Side-chain swaps in a minibinder against YjcQ

The binding site on the YjcQ protein posed a mixed chemical problem: its helices displayed aromatic and aliphatic side chains among amides and flanking lysines. A binder had to cover the nonpolar surface without burying polar groups unpaired. All structures and outcomes described here came from computation rather than measurement.

Target sequence: MAKDDYPVIVYQILAYLYNCLKKDIAVDTTYLVAQGKLFTISSTYWRFVMYNLLTEGYIDGITLSKVWGEKYPLVEGLENIGITPAGIQYLTDNSFIKKATDLLKDTKSIIPFI

Starting binder, 67 residues: SSEILKMLDRMEAETDHPVIKAMIENAKDFARAILREVESPKLKRIAMGMVRQIAEQIRRMMEDEAQ

Co-folded model of the target and the binder:
Amino acid sequence: MAKDDYPVIVYQILAYLYNCLKKDIAVDTTYLVAQGKLFTISSTYWRFVMYNLLTEGYIDGITLSKVWGEKYPLVEGLENIGITPAGIQYLTDNSFIKKATDLLKDTKSIIPFI
Amino acid sequence: SSEILKMLDRMEAETDHPVIKAMIENAKDFARAILREVESPKLKRIAMGMVRQIAEQIRRMMEDEAQ
Repeated sequence: MAKDDYPVIVYQILAYLYNCLKKDIAVDTTYLVAQGKLFTISSTYWRFVMYNLLTEGYIDGITLSKVWGEKYPLVEGLENIGITPAGIQYLTDNSFIKKATDLLKDTKSIIPFI
Repeated sequence: SSEILKMLDRMEAETDHPVIKAMIENAKDFARAILREVESPKLKRIAMGMVRQIAEQIRRMMEDEAQ
């Protein structure tokens, strides 16, 4: 599993947000930007990740702004980002183990990496 | 029984940052769940590889917070 694989990036975002919430510590957005302290990925890939986390209901507080010529919308309000109860459940219920095992089995139940 | 759990224990002792400590604890819990619940040795190695990548990213956070 490479460090910039989608499941790894998602885990780190959700784990960071969850532990900030549990410890009552303000989120430092410099960990969560595309080329930040937690990971270094392309801006397009980062917008794809944020778009999917929002649409799956795992995070909230951000907004998406369509920009002409961009494949994925811009992310605004990153300082307001939060993890949702669905995101916490996703993080804690072994779903990453199941997705890794399904990729090896070439299963029909996986449609991309979510 | 896992070298990654020993590494995570050492990392936890090296930081006082409460969020980073909690992320290390989560990674240890994840590793323990893999060791307990995944029966296939091949699948276990893949899942533990994910834990290793998580640990390496936490170490980058620790290096940044130590500055």

Binder helix 2 initially ran from target Ile25 and Tyr16 to Phe96 and Ile97, while helix 3 ran back from target Leu104 past Gln12 to Tyr31 and Lys37. Each variant was made from, and compared with, the best design up to that point, called the reference. All swaps were in the binder.

(1) For L43F, the model expected binding to fall. Leu43, on binder helix 3, only grazed target Thr101 and Lys105. The rigid phenyl ring may have fitted poorly there, but the variant had no reliable pose from which to judge. The starting design remained the reference.

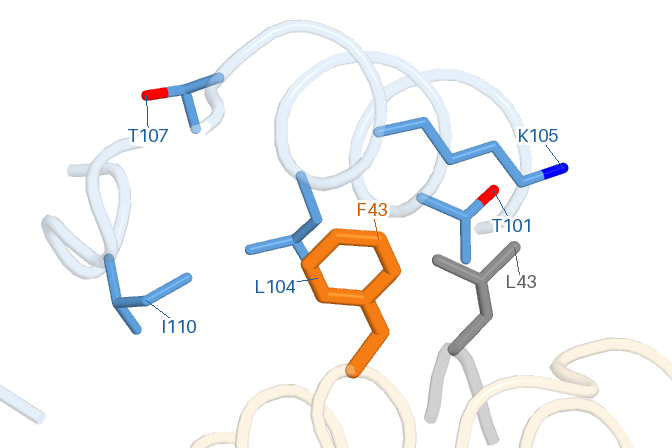
L43F near target Thr101, Leu104 and Lys105, with the old side chain gray, the new one orange and target residues blue. The close-ups each come from a single predicted structure, whose polar contacts are dashed; the discussion ignores those that don't recur across predictions.

(2) The pair A47L and D64Y was a predicted improvement on the reference. On helix 3, binder Ala47 had made no lasting contact, whereas leucine reached target Ile97 and Ala100. Binder Asp64 had hydrogen-bonded to target Tyr31 and formed a salt bridge with Lys37; tyrosine kept only packing against that lysine. Binder Arg60 gained contact with target Phe39, although binder Phe30 and Ile46 left target Ile97 and Leu104, respectively. New nonpolar packing plausibly outweighed the losses, but neither swap was tested alone. Both were carried forward.

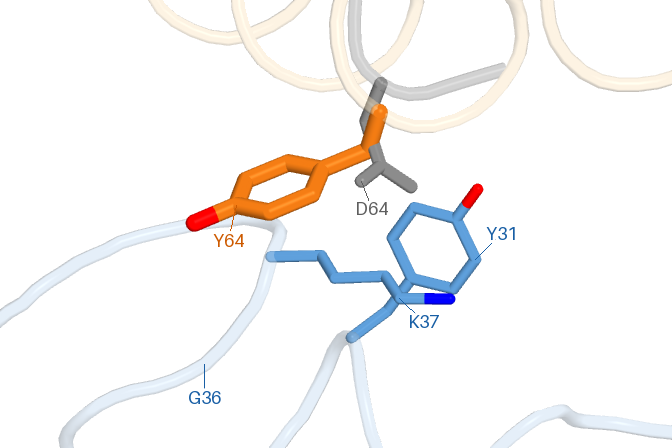
D64Y beside target Tyr31, Gly36 and Lys37.

(3) With F30Y, A33V and Q57I in place, predicted binding was far weaker. In the reference, binder Phe30 lay against target Tyr11 and Phe96, binder Ala33 brushed target Ile97, and binder Gln57 rested on target Gln12. The variant could not be placed with confidence, so a buried hydroxyl or crowding by the branched side chains remained conjecture. None of the swaps was kept.

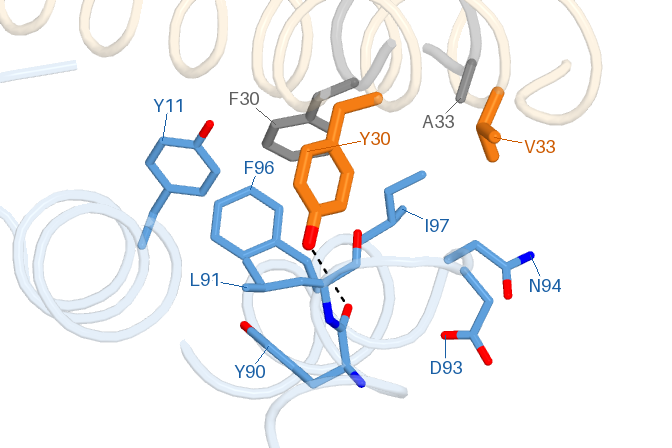
F30Y and A33V near target Tyr11, Phe96 and Ile97.

(4) For A22G, Q57N and Y64A, the model expected binding to rise sharply. Binder Asn57, one carbon shorter than glutamine, stayed against target Gln12 and added a hydrogen bond to the backbone of target Lys3. Binder Gly22 and Ala64 retained only glancing contact with target Asn19 and Lys37, respectively. Binder Gln53 reached target Met1, while binder Arg60 left target Gly36 and Phe39 and approached the like-charged Lys3. Smaller side chains may have let the helices settle better, though their separate contributions were unresolved. This variant became the reference.

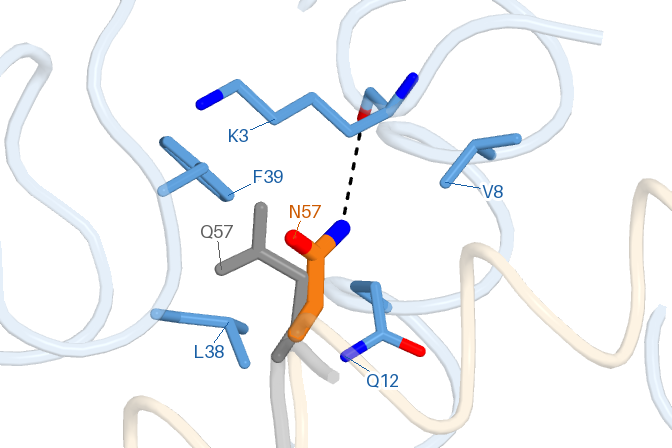
Q57N among target Lys3, Val8 and Gln12.

(5) The set K6R, N26L and K42E was a predicted regression from the reference. Binder position 6, on helix 1, made no steady contact either way. At binder position 26, leucine packed against target Tyr11, Ala15 and Leu91 but could not replace asparagine's hydrogen bond to target Asn19. Glutamate at position 42 lost lysine's contact with target Ile114, and binder Asn57 lost its bond to target Lys3. The added packing apparently did not repay these losses, and the reference stood.

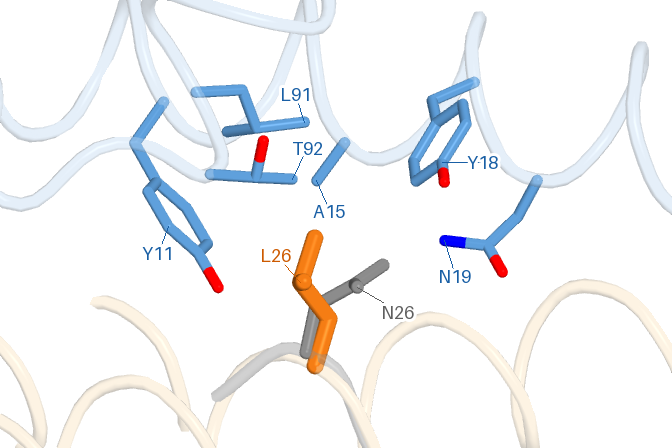
N26L near target Tyr11, Ala15, Asn19 and Leu91.

(6) With P18D in place, modelled binding was weaker. On helix 2, binder Pro18 had covered target Ile25, whereas aspartate lay against target Lys23 without forming a salt bridge. An opposite charge nearby seemed a poor substitute for nonpolar contact, and proline was retained.

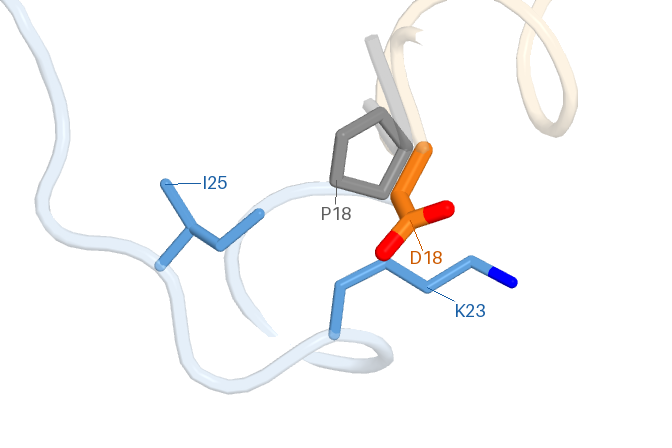
P18D beside target Lys23 and Ile25.

(7) For G22S and M61K, the model expected binding to fall steeply. Binder Gly22 had skimmed target Asn19, while binder Met61 nestled among target Tyr16, Tyr31 and Leu38. Burying a lysine charge in that cluster would probably be costly, but no dependable pose emerged and the serine could also have contributed. Both swaps were discarded.

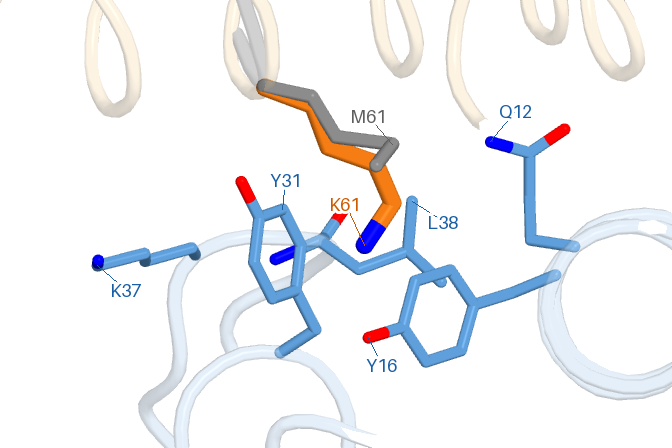
M61K laid onto the reference pose, near target Tyr16, Tyr31 and Leu38.

(8) The combination V19N, A27L and Q53Y was a large predicted regression. Binder Val19 had packed against target Tyr16, Asn19, Cys20 and Ile25; asparagine kept Tyr16 and met Tyr31 instead of the others. Binder Leu27 engaged target Tyr11 more fully than alanine had, but tyrosine at position 53 gave up glutamine's contacts with target Met1 and Val8 and its hydrogen bond to the Lys3 backbone. Binder Met23 also left target Ala15 and Tyr16, and binder Asn26 lost its bond to target Asn19. This rearrangement seemed to outweigh a new salt bridge from binder Glu25 to target Lys23. The reference was unchanged.

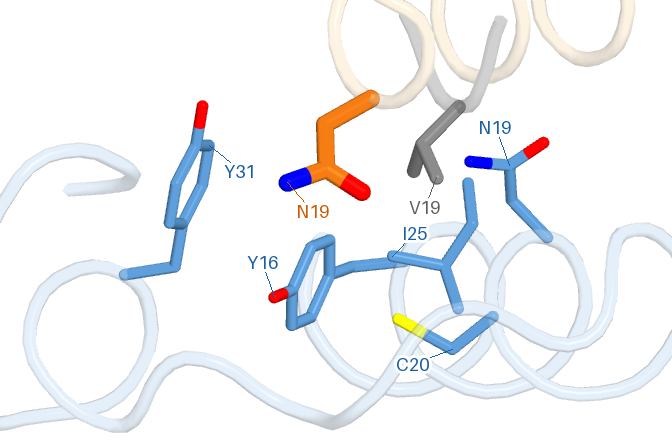
V19N among target Tyr16, Asn19, Cys20, Ile25 and Tyr31.

(9) With K42Y in place, predicted binding was about the same. Binder Lys42, early in helix 3, had leaned on target Ile114, whereas tyrosine found no steady partner. Further along, binder Arg60 gained packing against target Phe39 and hydrogen bonds to Thr40 and the Gly36 backbone. These changes may have cancelled or mattered little, and lysine stayed.

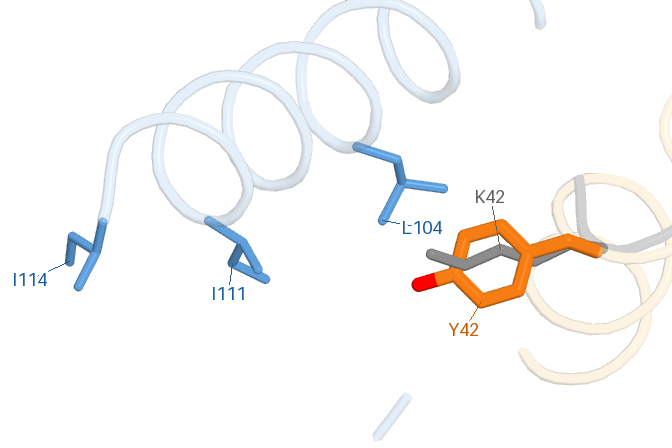
K42Y near target Leu104, Ile111 and Ile114.

(10) For I58Q, A64I and E65P, the model expected binding to drop greatly. Binder Ile58 and Ala64 had only marginal contact with target Gln12 and Lys37, respectively, but binder Glu65 had hydrogen-bonded to target Tyr31 and formed a salt bridge with Lys37. Proline would remove those interactions and could distort the end of helix 3, while glutamine might disturb the binder's own packing. Without a trustworthy pose the cause stayed open, and the swaps were dropped.

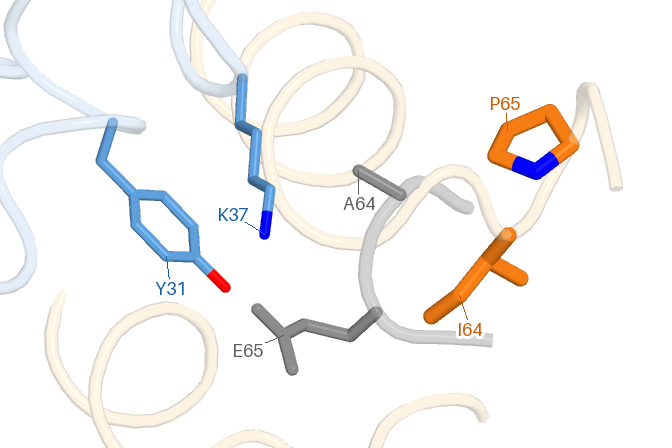
E65P and A64I laid onto the reference pose, beside target Tyr31 and Lys37.

(11) The swap S40V brought essentially no predicted change from the reference. Neither serine nor valine in this binder loop held a contact with the target, which probably explained the indifference. Serine was retained.

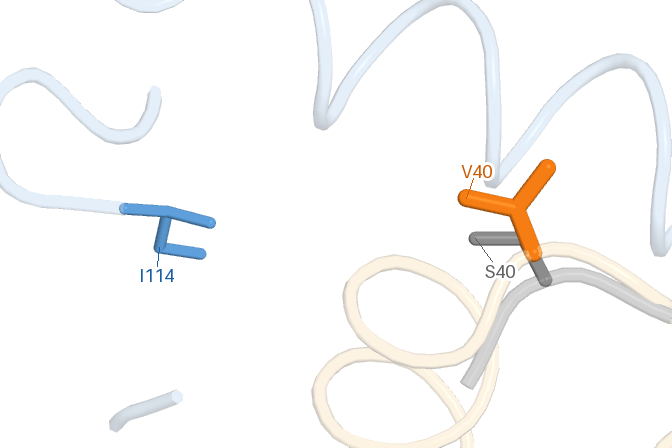
S40V shown with target Ile114.

(12) With F30L in place, computed binding was stronger. Leucine on helix 2 preserved phenylalanine's packing against target Tyr11 and Phe96 but no longer reached Ile97. Binder Pro18 gained target Lys23 and binder Met50 gained target Ala100, while binder Leu43 lost target Leu104. A smaller nonpolar side chain may have fitted the aromatic pair more comfortably. The swap was carried forward.

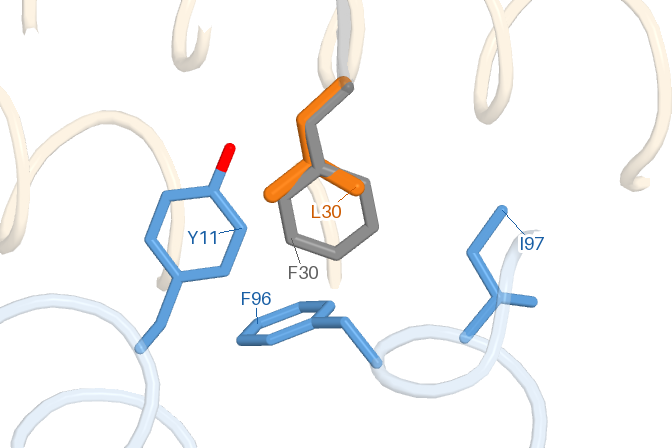
F30L beside target Tyr11, Phe96 and Ile97.

(13) For M23L, E56M and E65M, the model expected binding to fall heavily. Binder Met23 had spanned target Ala15, Tyr16, Asn19 and Leu38, whereas the shorter, branched leucine reached only Ala15 and Tyr16. Neighboring binder Val19 also lost target Asn19 and Cys20. Methionine at position 65 forfeited glutamate's hydrogen bond to target Tyr31, and position 56 stayed out of contact. Losses on either helix could have been responsible, despite a new hydrogen bond from binder Asn57 to target Gln12. The reference stood.

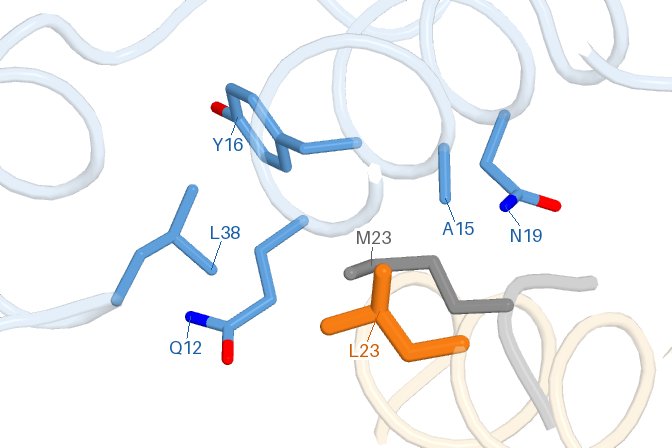
M23L among target Ala15, Tyr16, Asn19 and Leu38.

(14) The swap V19T was a large predicted regression. Threonine resembles valine in shape but carries a hydroxyl in place of one methyl group. It kept target Tyr16 and Asn19 and lost Cys20 and Ile25, suggesting that this patch needed nonpolar character as well as fit. Valine stayed.

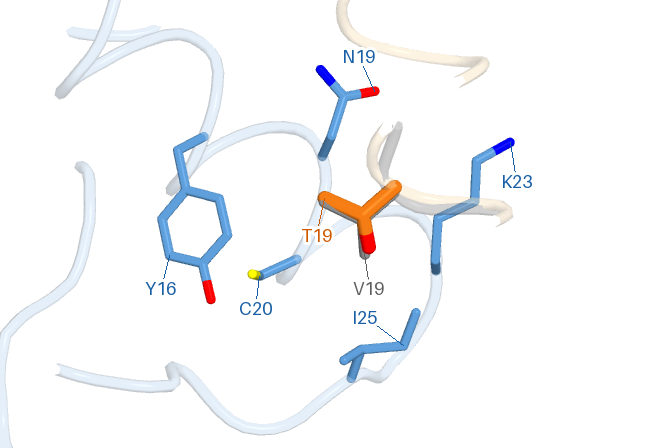
V19T near target Tyr16, Asn19, Cys20 and Ile25.

(15) With G22S, V38Y and I58N in place, predicted binding was far weaker. Binder Gly22, loop residue Val38 and Ile58 had only brushed target Asn19, Ile97 and Gln12, respectively, and the variant had no credible pose, so contacts did not explain the result. Serine at 22 and an amide at 58 had each appeared in another large decline, but neither was isolated. None of the swaps was kept.

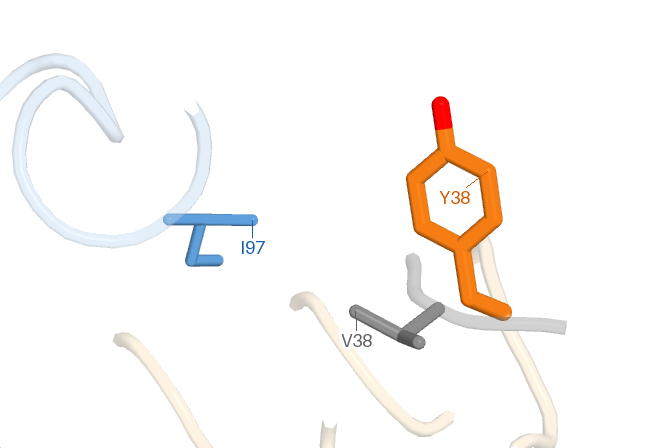
V38Y laid onto the reference pose, near target Ile97.

(16) For V19S, the model expected binding to fall sharply. Serine lost valine's packing against target Tyr16 and only grazed Asn19, Cys20 and Ile25. Like threonine and asparagine, it offered a polar group to a patch that appeared to prefer hydrocarbon. The swap was discarded.

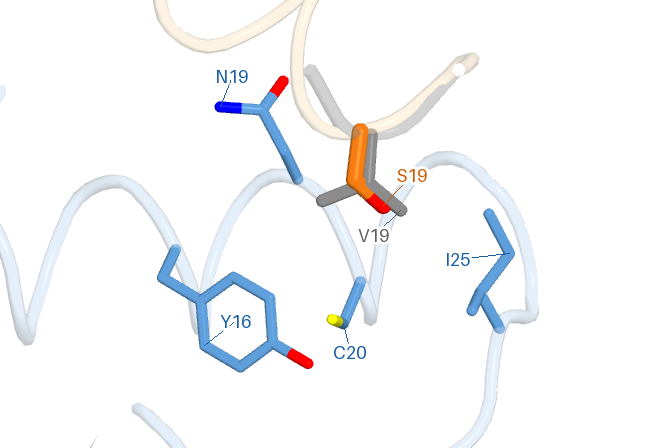
V19S near target Tyr16, Asn19, Cys20 and Ile25.

Variant 12 ranked best overall, with predicted binding far stronger than that of the start, from which it differed by A22G, F30L, A47L, Q57N and D64A.

Final binder: SSEILKMLDRMEAETDHPVIKGMIENAKDLARAILREVESPKLKRILMGMVRQIAENIRRMMEAEAQ

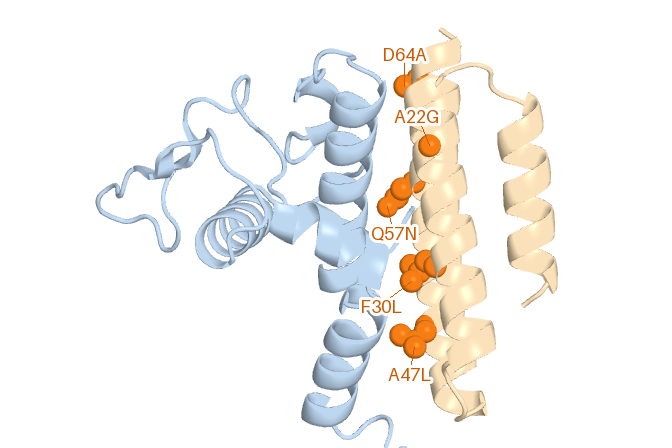
The final complex, with the target pale blue, the binder pale orange and side chains that differ from the start as orange spheres.

On binder helix 2, the predictions favored proline at 18 and valine at 19 over the surface around target Ile25, and leucine rather than phenylalanine at 30 against target Tyr11 and Phe96. Single swaps supported these preferences. Combined swaps suggested, less certainly, flexible methionines at 23 and 61 around target Tyr16 and Leu38, asparagine at 26 to hydrogen-bond with target Asn19, and glutamate at 65 to do so with target Tyr31. Binder Met50 and Ile54 covered target Val8 and Phe96 but were never varied. Smaller residues at 22, 57 and 64 were favored only as a group, and leucine at 47 only in a pair, with no steady contact in the final complex. Binder positions 40 and 42 tolerated the single swaps tried. The predictions argued most clearly against polar residues at 19, aspartate at 18 and phenylalanine at 43, and more tentatively against serine at 22, amides at 58, lysine at 61 and proline at 65.